A nanobody against a Streptomyces family 113 glycoside hydrolase

The binder covered a varied surface on a family 113 glycoside hydrolase from Streptomyces: a short strand, the face of a helix, and loops rich in aromatic side chains, with acidic residues among them. All structures and binding outcomes described here were computed, not measured.

Target sequence: MDVIGIDAYWPLSEAPTRDTARLRRAWQPIRQELAAFARAQDRRVLFTEAGYVSQRGATTAPYSWTVSREPAPDEQAAAYRALLDSFTGRDWWAGVCWWMWDDWPDSGETPARLAYTPHGKPAEAVLREKWGAAQGTR

Starting nanobody: EVQLVESGGGLVQAGGSLGLSCSASGLTSISHQMGWYRQAPGKQREFVARIFLQTNTQYADTVKGRFTISRDNAKNTVYLQMNSLKPEDTAVYYCSSRRGPRRDYWGQGTLVTVSS

A model of the two together, with the target as the first chain:
């Protein structure tokens, strides 16, 4: 299978939000560009990385490890859902590899409740809903 | 290891044009975002331009209308076409690739000197 890998950390908002519909709307122009890109290359697109910290503001700067010190697992979950709603089922989209499920070697500045892992947070339930229990998460 | 290498810098007269390129190696995927920054002597590094996948671009106000960023994702290369250059554009120009958490990559820089 010939795929193009993209590290998919596009900002989706200018302010913190857990409004999944707003996040899906932000994906629309990005998705349109990606569809055109996949068509022009005659290849599918794999999000080789994507992720959101469980911090308030994660949707404004998904590439940032330290957006805020305010827990926001619902913002993380909304971002997970918006991404999966926007891309699942499109024949040119090969999937996503979430950053990151496993423990991060962090000396205490970013505790797990503020980290990228969706484990034990509402985002984990989103993953199970979208892909079913038999498939698990990455 | 990921490496970004800028090229195309040099000396040019005011009003002239120069094209910069930046080649990325050691990558297995493309970045959602690549960009150009610059640093003049004695000043802080400043944003110049960024490009998301292919068509979504952003520019600093000081370069809008004069500079154009583009990229070739098949070659992992980003370009900066600089027209109508001014002495104030003199700086070391740095290519950047923001790939994800703790993985911001920078080139070594290429010097652009614009003489009056």
């Amino acid at each position: 299978m010939d795929v193009i890998g993209i590290d998919a950390y596009w900002p989706l908002s200018e302010a913190p939000t857990r409004d999944t519909a707003r996040l899906r709307r932000a994906w629309q122009p990005i998705r349109q560009e990606l569809a055109a890109f996949a068509r022009a290359q005659d290849r599918r697109v794999l999000f080789t990385e994507a992720g959101y910290v469980s911090q308030r503001g994660a949707t404004t700067a998904p590439y940032s490890w330290t957006v805020s010190r305010e827990p926001a697992p619902d913002e993380q979950a909304a971002a997970y859902r918006a991404l999966l709603d926007s891309f699942t089922g499109r024949d040119w989209w090969a999937g996503v590899c979430w950053w990151m499920w496993d423990d991060w070697p962090d000396s205490g500045e970013t505790p797990a409740r503020l980290a990228y892992t969706p484990h034990g947070k509402p985002a984990e339930a989103v993953l199970r809903e979208k892909w079913g229990a038999a498939q698990g998460t990455r | 290891e990921v490496q970004l290498v800028e090229s195309g810098g040099g000396l040019v007269q005011a009003g002239g044009s120069l094209g910069l390129s930046c080649s990325a190696s050691g990558l297995t995927s493309i970045s959602h975002q690549m960009g150009w920054y610059r640093q003049a002597p004695g000043k802080q590094r400043e944003f110049v331009a960024r490009i998301f996948l292919q068509t979504n671009t952003q520019y600093a106000d000081t370069v809008k209308g004069r500079f154009t960023i583009s990229r070739d994702n098949a070659k992992n290369t980003v370009y900066l076409q600089m027209n109508s250059l001014k002495p104030e554009d003199t700086a070391v120009y740095y290519c950047s690739s923001r790939r994800g958490p703790r993985r911001d990559y920078w080139g070594q820089g290429t010097l652009v000197t614009v003489s009056s």

Residues are numbered sequentially along each chain, without an antibody numbering scheme. Every mutation was made in the nanobody, and each design was built on and compared with the best one so far, called the working design.

The first design carried Ile30Asp/His32Phe in CDR1. Ile30 had rested against target Ile4 and Phe37, His32 against Tyr9 and Trp10, and both had made backbone hydrogen bonds to the target strand. Predicted affinity was essentially unchanged, and the pair was not kept. Neither new residue held a steady contact, so these CDR1 interactions may have contributed little in the starting pose.

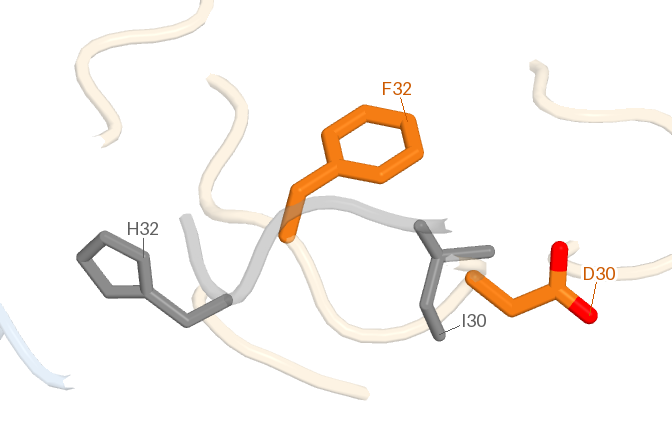
Ile30Asp/His32Phe, with the old binder laid onto the new pose, old side chains gray and new ones orange; target residues, blue in close-ups, are too distant to be drawn here. Each close-up shows one of several predicted models, with close polar atoms joined by dashes; the text counts only contacts that most of the models share.

Asn56Tyr/Arg103Lys changed a CDR2 residue that grazed target Glu33 and a CDR3 residue salt-bridged to Glu49. It was a poorer predicted binder. Tyr56 still only grazed Glu33 and Lys103 kept the bridge, so the contacts left the loss unexplained.

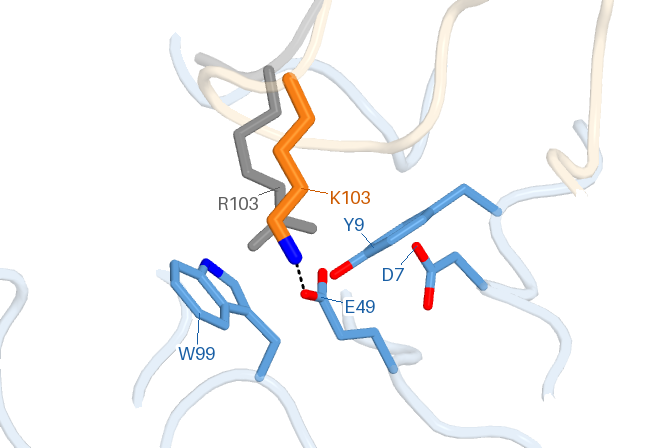
Arg103Lys beside target Asp7, Tyr9, Glu49 and Trp99.

In CDR3, Gly100Tyr/Pro101Gly replaced a glycine that brushed target Tyr9 and Tyr63 and a proline nestled against Tyr9, Trp99 and Tyr116. Predicted affinity fell. Tyr100 took over the proline's partners and reached Trp65, but Gly101 made little contact and the bridge from binder Arg103 to Glu49 disappeared. Exchanging a rigid proline for glycine may have loosened the loop.

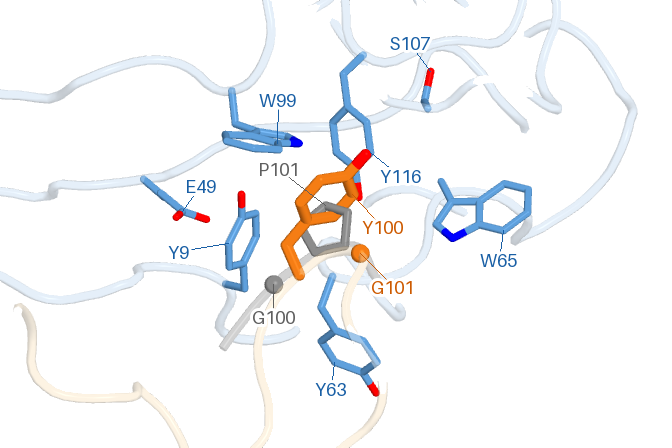
Gly100Tyr/Pro101Gly among target Tyr9, Tyr63, Trp65, Trp99 and Tyr116.

Ser31Ala/Arg102Lys altered a CDR1 serine at the edge of target Asp7 and a CDR3 arginine lying against Trp65. The design was a comparable predicted binder and was set aside. Ala31 remained peripheral, while Lys102 kept the Trp65 contact and added a salt bridge to Glu109, which was perhaps too exposed to matter.

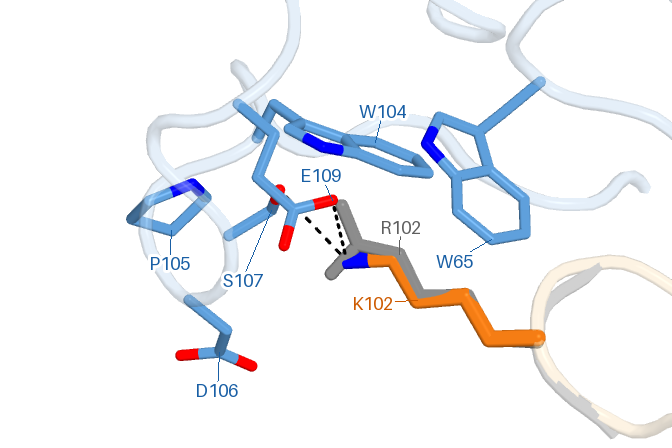
Arg102Lys near target Trp65, Trp104 and Glu109.

Leu53Ala/Gly100Arg involved the CDR2 leucine that sat against target Glu33, Leu34 and Phe37, along with the lightly engaged CDR3 glycine. Predicted affinity fell sharply, and the complex could not be modelled with confidence. Lost hydrophobic packing on the helix and crowding in CDR3 were both plausible causes.

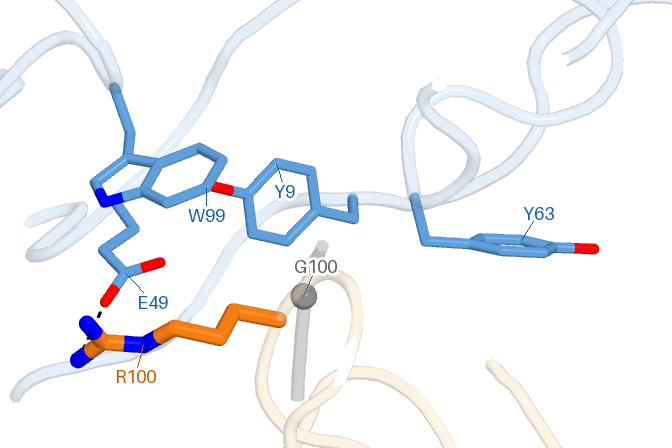
Gly100Arg with target Tyr9, Glu49, Tyr63 and Trp99.

Phe52Trp enlarged the CDR2 ring that lay against target Trp10 and Pro11. This was a better predicted binder and became the working design. Trp52 kept both partners and added Tyr9 and Tyr63, suggesting that the broader indole filled this aromatic surface more completely. The pose also shifted: binder Ser29 left the target strand, Ser31 gained hydrogen bonds to Gly5 and Asp7, and His32 gained one to Asp7.

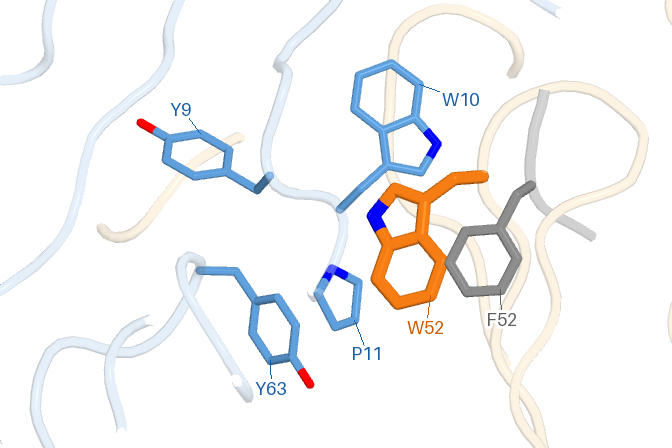
Phe52Trp with target Tyr9, Trp10, Pro11 and Tyr63.

Next came Gln54Val, at a CDR2 residue whose backbone hydrogen-bonded to target Glu33. Predicted affinity dropped a long way. That bond survived, but the pose moved and the newly gained CDR1 bonds were lost. A side chain branched so near the backbone may have suited this turn poorly.

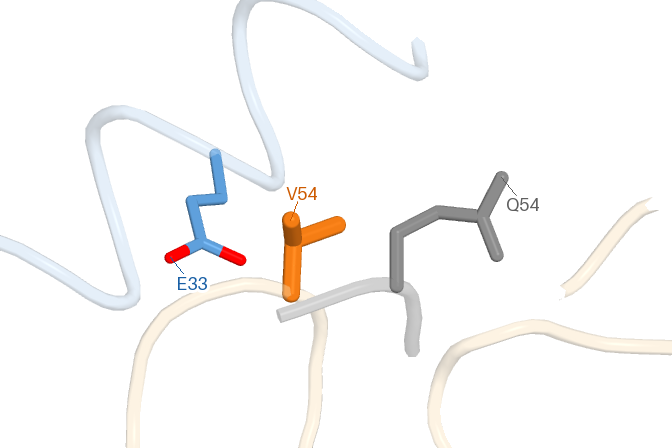
Gln54Val beside target Glu33.

Asn56Tyr/Arg103Pro revisited two positions whose surroundings had changed: Asn56 now touched target Trp10, and Arg103 had no steady partner. Predicted affinity rose, and both mutations were carried forward. Tyr56 spread over target Trp10, Pro11 and Ile30 and hydrogen-bonded to the Pro11 backbone. Pro103 made no lasting contact, but binder Arg99 gained salt bridges to Asp7 and Glu49. Either better packing or a reshaped CDR3 could have been responsible.

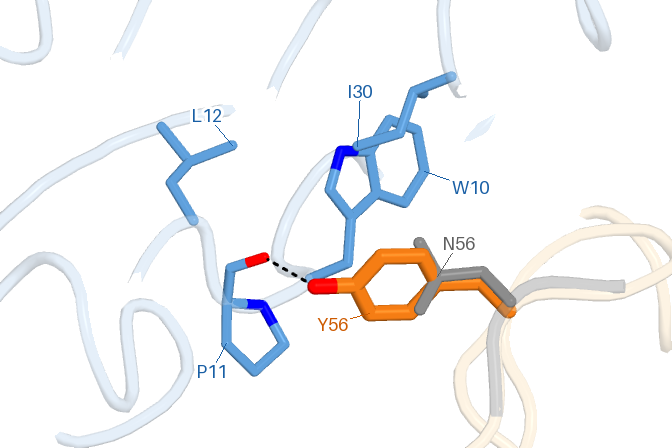
Asn56Tyr with target Trp10, Pro11, Leu12 and Ile30.

Pro101Arg replaced a proline that by now contacted target Tyr9, Trp65, Trp99 and Tyr116, with a backbone hydrogen bond to Trp65. The result was a poorer predicted binder. Arg101 stayed among the rings and formed a salt bridge to Glu49, but lost Trp65, and CDR1 bonds to the strand went too. The compact proline probably fitted this site more naturally.

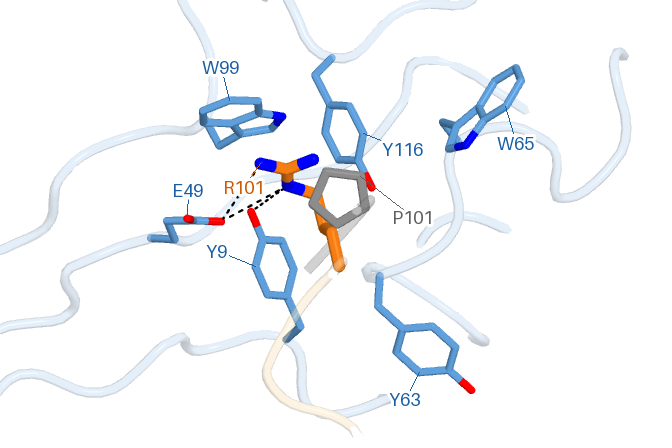
Pro101Arg among target Tyr9, Glu49, Tyr63, Trp65, Trp99 and Tyr116.

Gln33Asp/Pro101Arg combined that same proline replacement with a change at a CDR1 glutamine that skimmed target Tyr63. Predicted affinity held level, and the working design stayed. Arg101 made the same contacts as before and Asp33 made no steady ones. The aspartate seemed to offset the arginine's cost indirectly, perhaps through charge balance.

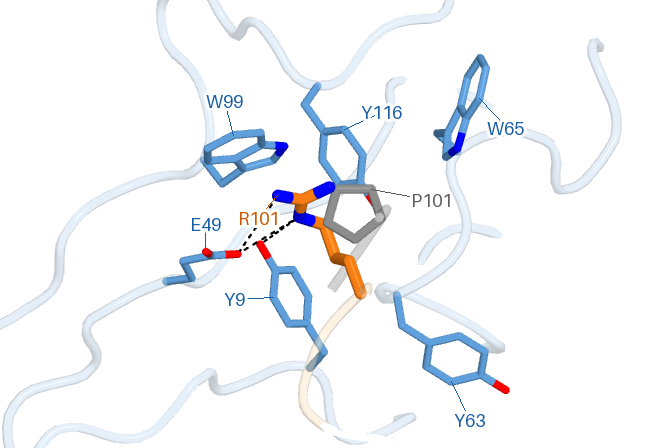
Pro101Arg in the double mutant, with target Tyr9, Glu49, Tyr63, Trp65, Trp99 and Tyr116.

In Leu53Tyr/Arg102Asn, the outgoing leucine had touched target Ile6, Trp10 and Glu33, and the arginine had bridged to Glu49 while leaning on Trp99. This was a much poorer predicted binder. Tyr53 lost Glu33, and Asn102 kept only a hydrogen bond to Glu49. The ring may have been too bulky beside the helix, or the missing charge may have mattered more.

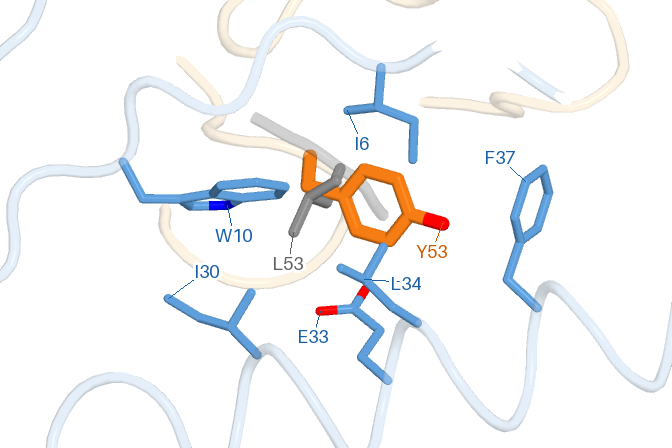
Leu53Tyr with target Ile6, Trp10, Ile30, Glu33, Leu34 and Phe37.

Thr55Ser trimmed a CDR2 residue that hydrogen-bonded to target Glu33 through both backbone and side chain. Predicted affinity stayed about the same, and threonine was retained. Serine made both bonds, suggesting that the methyl group was dispensable.

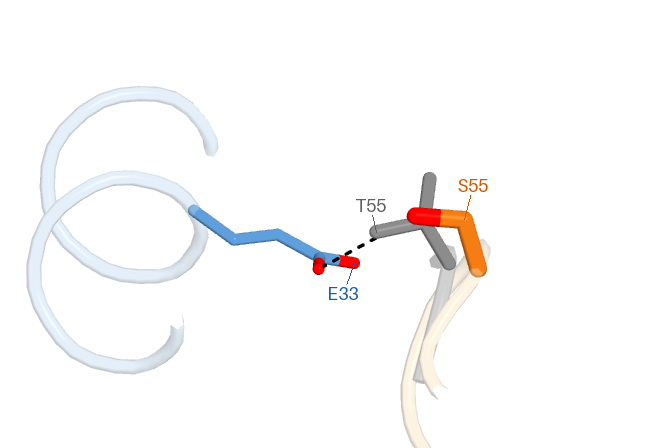
Thr55Ser beside target Glu33.

Arg98Tyr/Arg102Lys changed two CDR3 arginines, the first hydrogen-bonded to the backbone of target Tyr63 and the second engaged with Glu49 and Trp99. Predicted affinity fell steeply. Lys102 preserved its contacts, but Tyr98 merely lay against Tyr63, and binder Arg99 lost both salt bridges. Since lysine at 102 had been tolerated earlier, position 98 was the likelier cause, although the pose had changed since then.

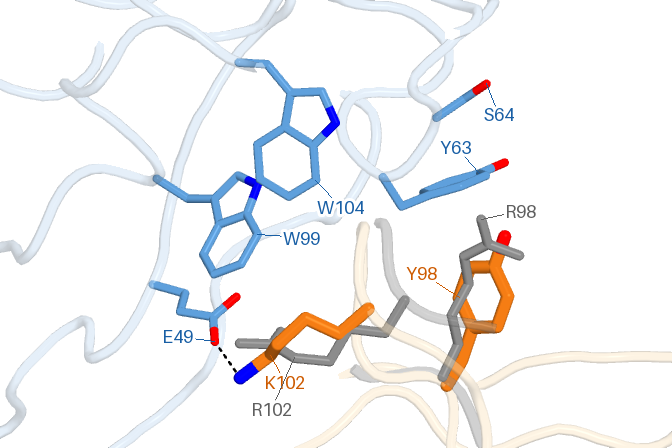
Arg98Tyr/Arg102Lys with target Glu49, Tyr63, Ser64, Trp99 and Trp104.

Gly100Tyr/Pro101Tyr put two aromatic rings where the glycine had brushed target Tyr9 and Tyr63 and the proline had sat in the aromatic cluster. It proved a far poorer predicted binder. Both tyrosines found aromatic partners, but the Trp65 contact vanished, as did the hydrogen bond from binder Arg98 and the bridges from Arg99. The added bulk probably distorted the loop.

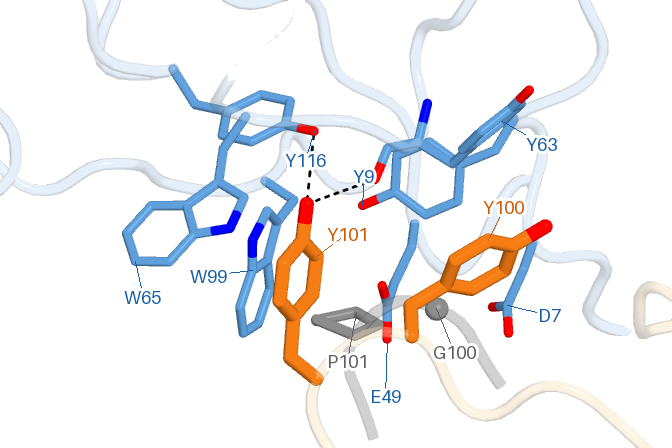
Gly100Tyr/Pro101Tyr, with the old binder laid onto the new pose, near target Tyr9, Tyr63, Trp65, Trp99 and Tyr116.

Ser31Val/Arg102Met replaced the serine bonded to target Gly5 and Asp7 and the arginine paired with Glu49 and Trp99. Predicted affinity was much lower. Val31 scarcely reached Asp7, and Met102 kept Trp99 but could not form a salt bridge. Hydrophobic side chains appeared ill suited to one or both of these polar sites.

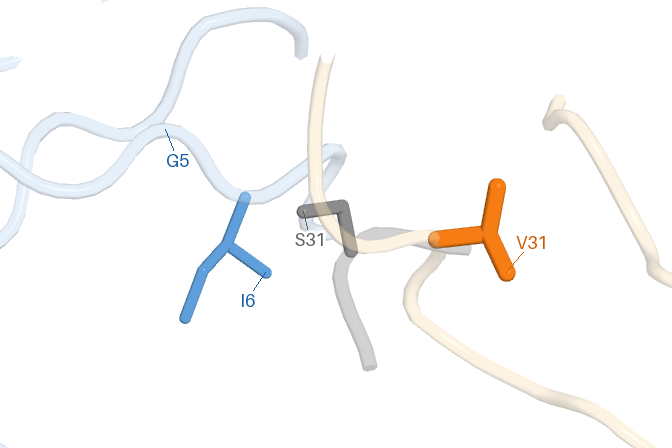
Ser31Val beside target Gly5 and Ile6.

Arg99Phe exchanged the CDR3 arginine that bridged target Asp7 and Glu49 for a neutral ring. Predicted affinity fell. Phe99 made only glancing contact with Asp7, and CDR1 bonds to the strand were lost as well. As a single mutation, it gave fairly direct evidence that the acidic pair favored a positive charge here.

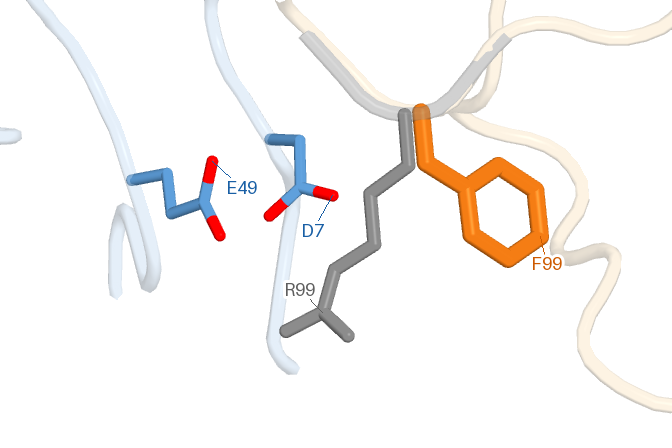
Arg99Phe with target Asp7 and Glu49.

Tyr56Leu/Asp104Glu changed the tyrosine covering target Trp10, Pro11 and Ile30 and a CDR3 aspartate without a steady partner. This was a better predicted binder, and both mutations were kept. Leu56 held Trp10 and Pro11 without the tyrosine's hydrogen bond, and Glu104 made no steady contact. Binder Ile30 gained target Ile6, while Ser31 rearranged against Asp7. Leucine may have packed more easily, but the contacts did not clearly explain the gain or assign it to either mutation.

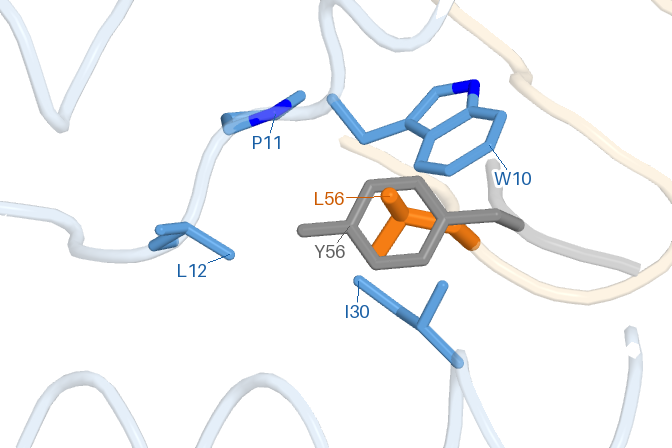
Tyr56Leu with target Trp10, Pro11, Leu12 and Ile30.

That design was the best overall. It differed from the start by Phe52Trp/Asn56Leu/Arg103Pro/Asp104Glu and was a far better predicted binder, with a confidently modelled interface.

Final nanobody: EVQLVESGGGLVQAGGSLGLSCSASGLTSISHQMGWYRQAPGKQREFVARIWLQTLTQYADTVKGRFTISRDNAKNTVYLQMNSLKPEDTAVYYCSSRRGPRPEYWGQGTLVTVSS

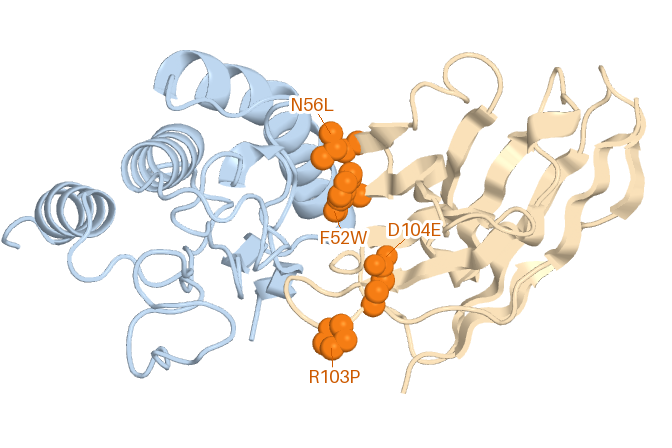
The final complex, with the target pale blue, the binder pale orange and side chains that differ from the start as orange spheres.

On this target, the predictions favor hydrophobic cover of Trp10 and Pro11, with tryptophan at binder position 52, the only gain traced to a single mutation, and leucine at 56. Against the helix, they favor leucine at 53, glutamine over valine at 54, and a small hydroxyl side chain at 55 for target Glu33. In CDR3, they favor arginine at 99 for target Asp7 and Glu49 and, less certainly, arginine at 98 and a positive charge at 102. A compact Gly100 and Pro101 suit the target's cluster of Tyr9, Trp65, Trp99 and Tyr116.

Binder Ile30 and Ser31 complete the modelled interface along the strand, although their exact contacts varied. The changes to avoid are bulk at 100 and 101, loss of the CDR3 arginines' charge, and a much smaller or larger residue at 53, bearing in mind that most of these were tested only in pairs. Extra aromatic contacts or salt bridges did not by themselves raise predicted affinity.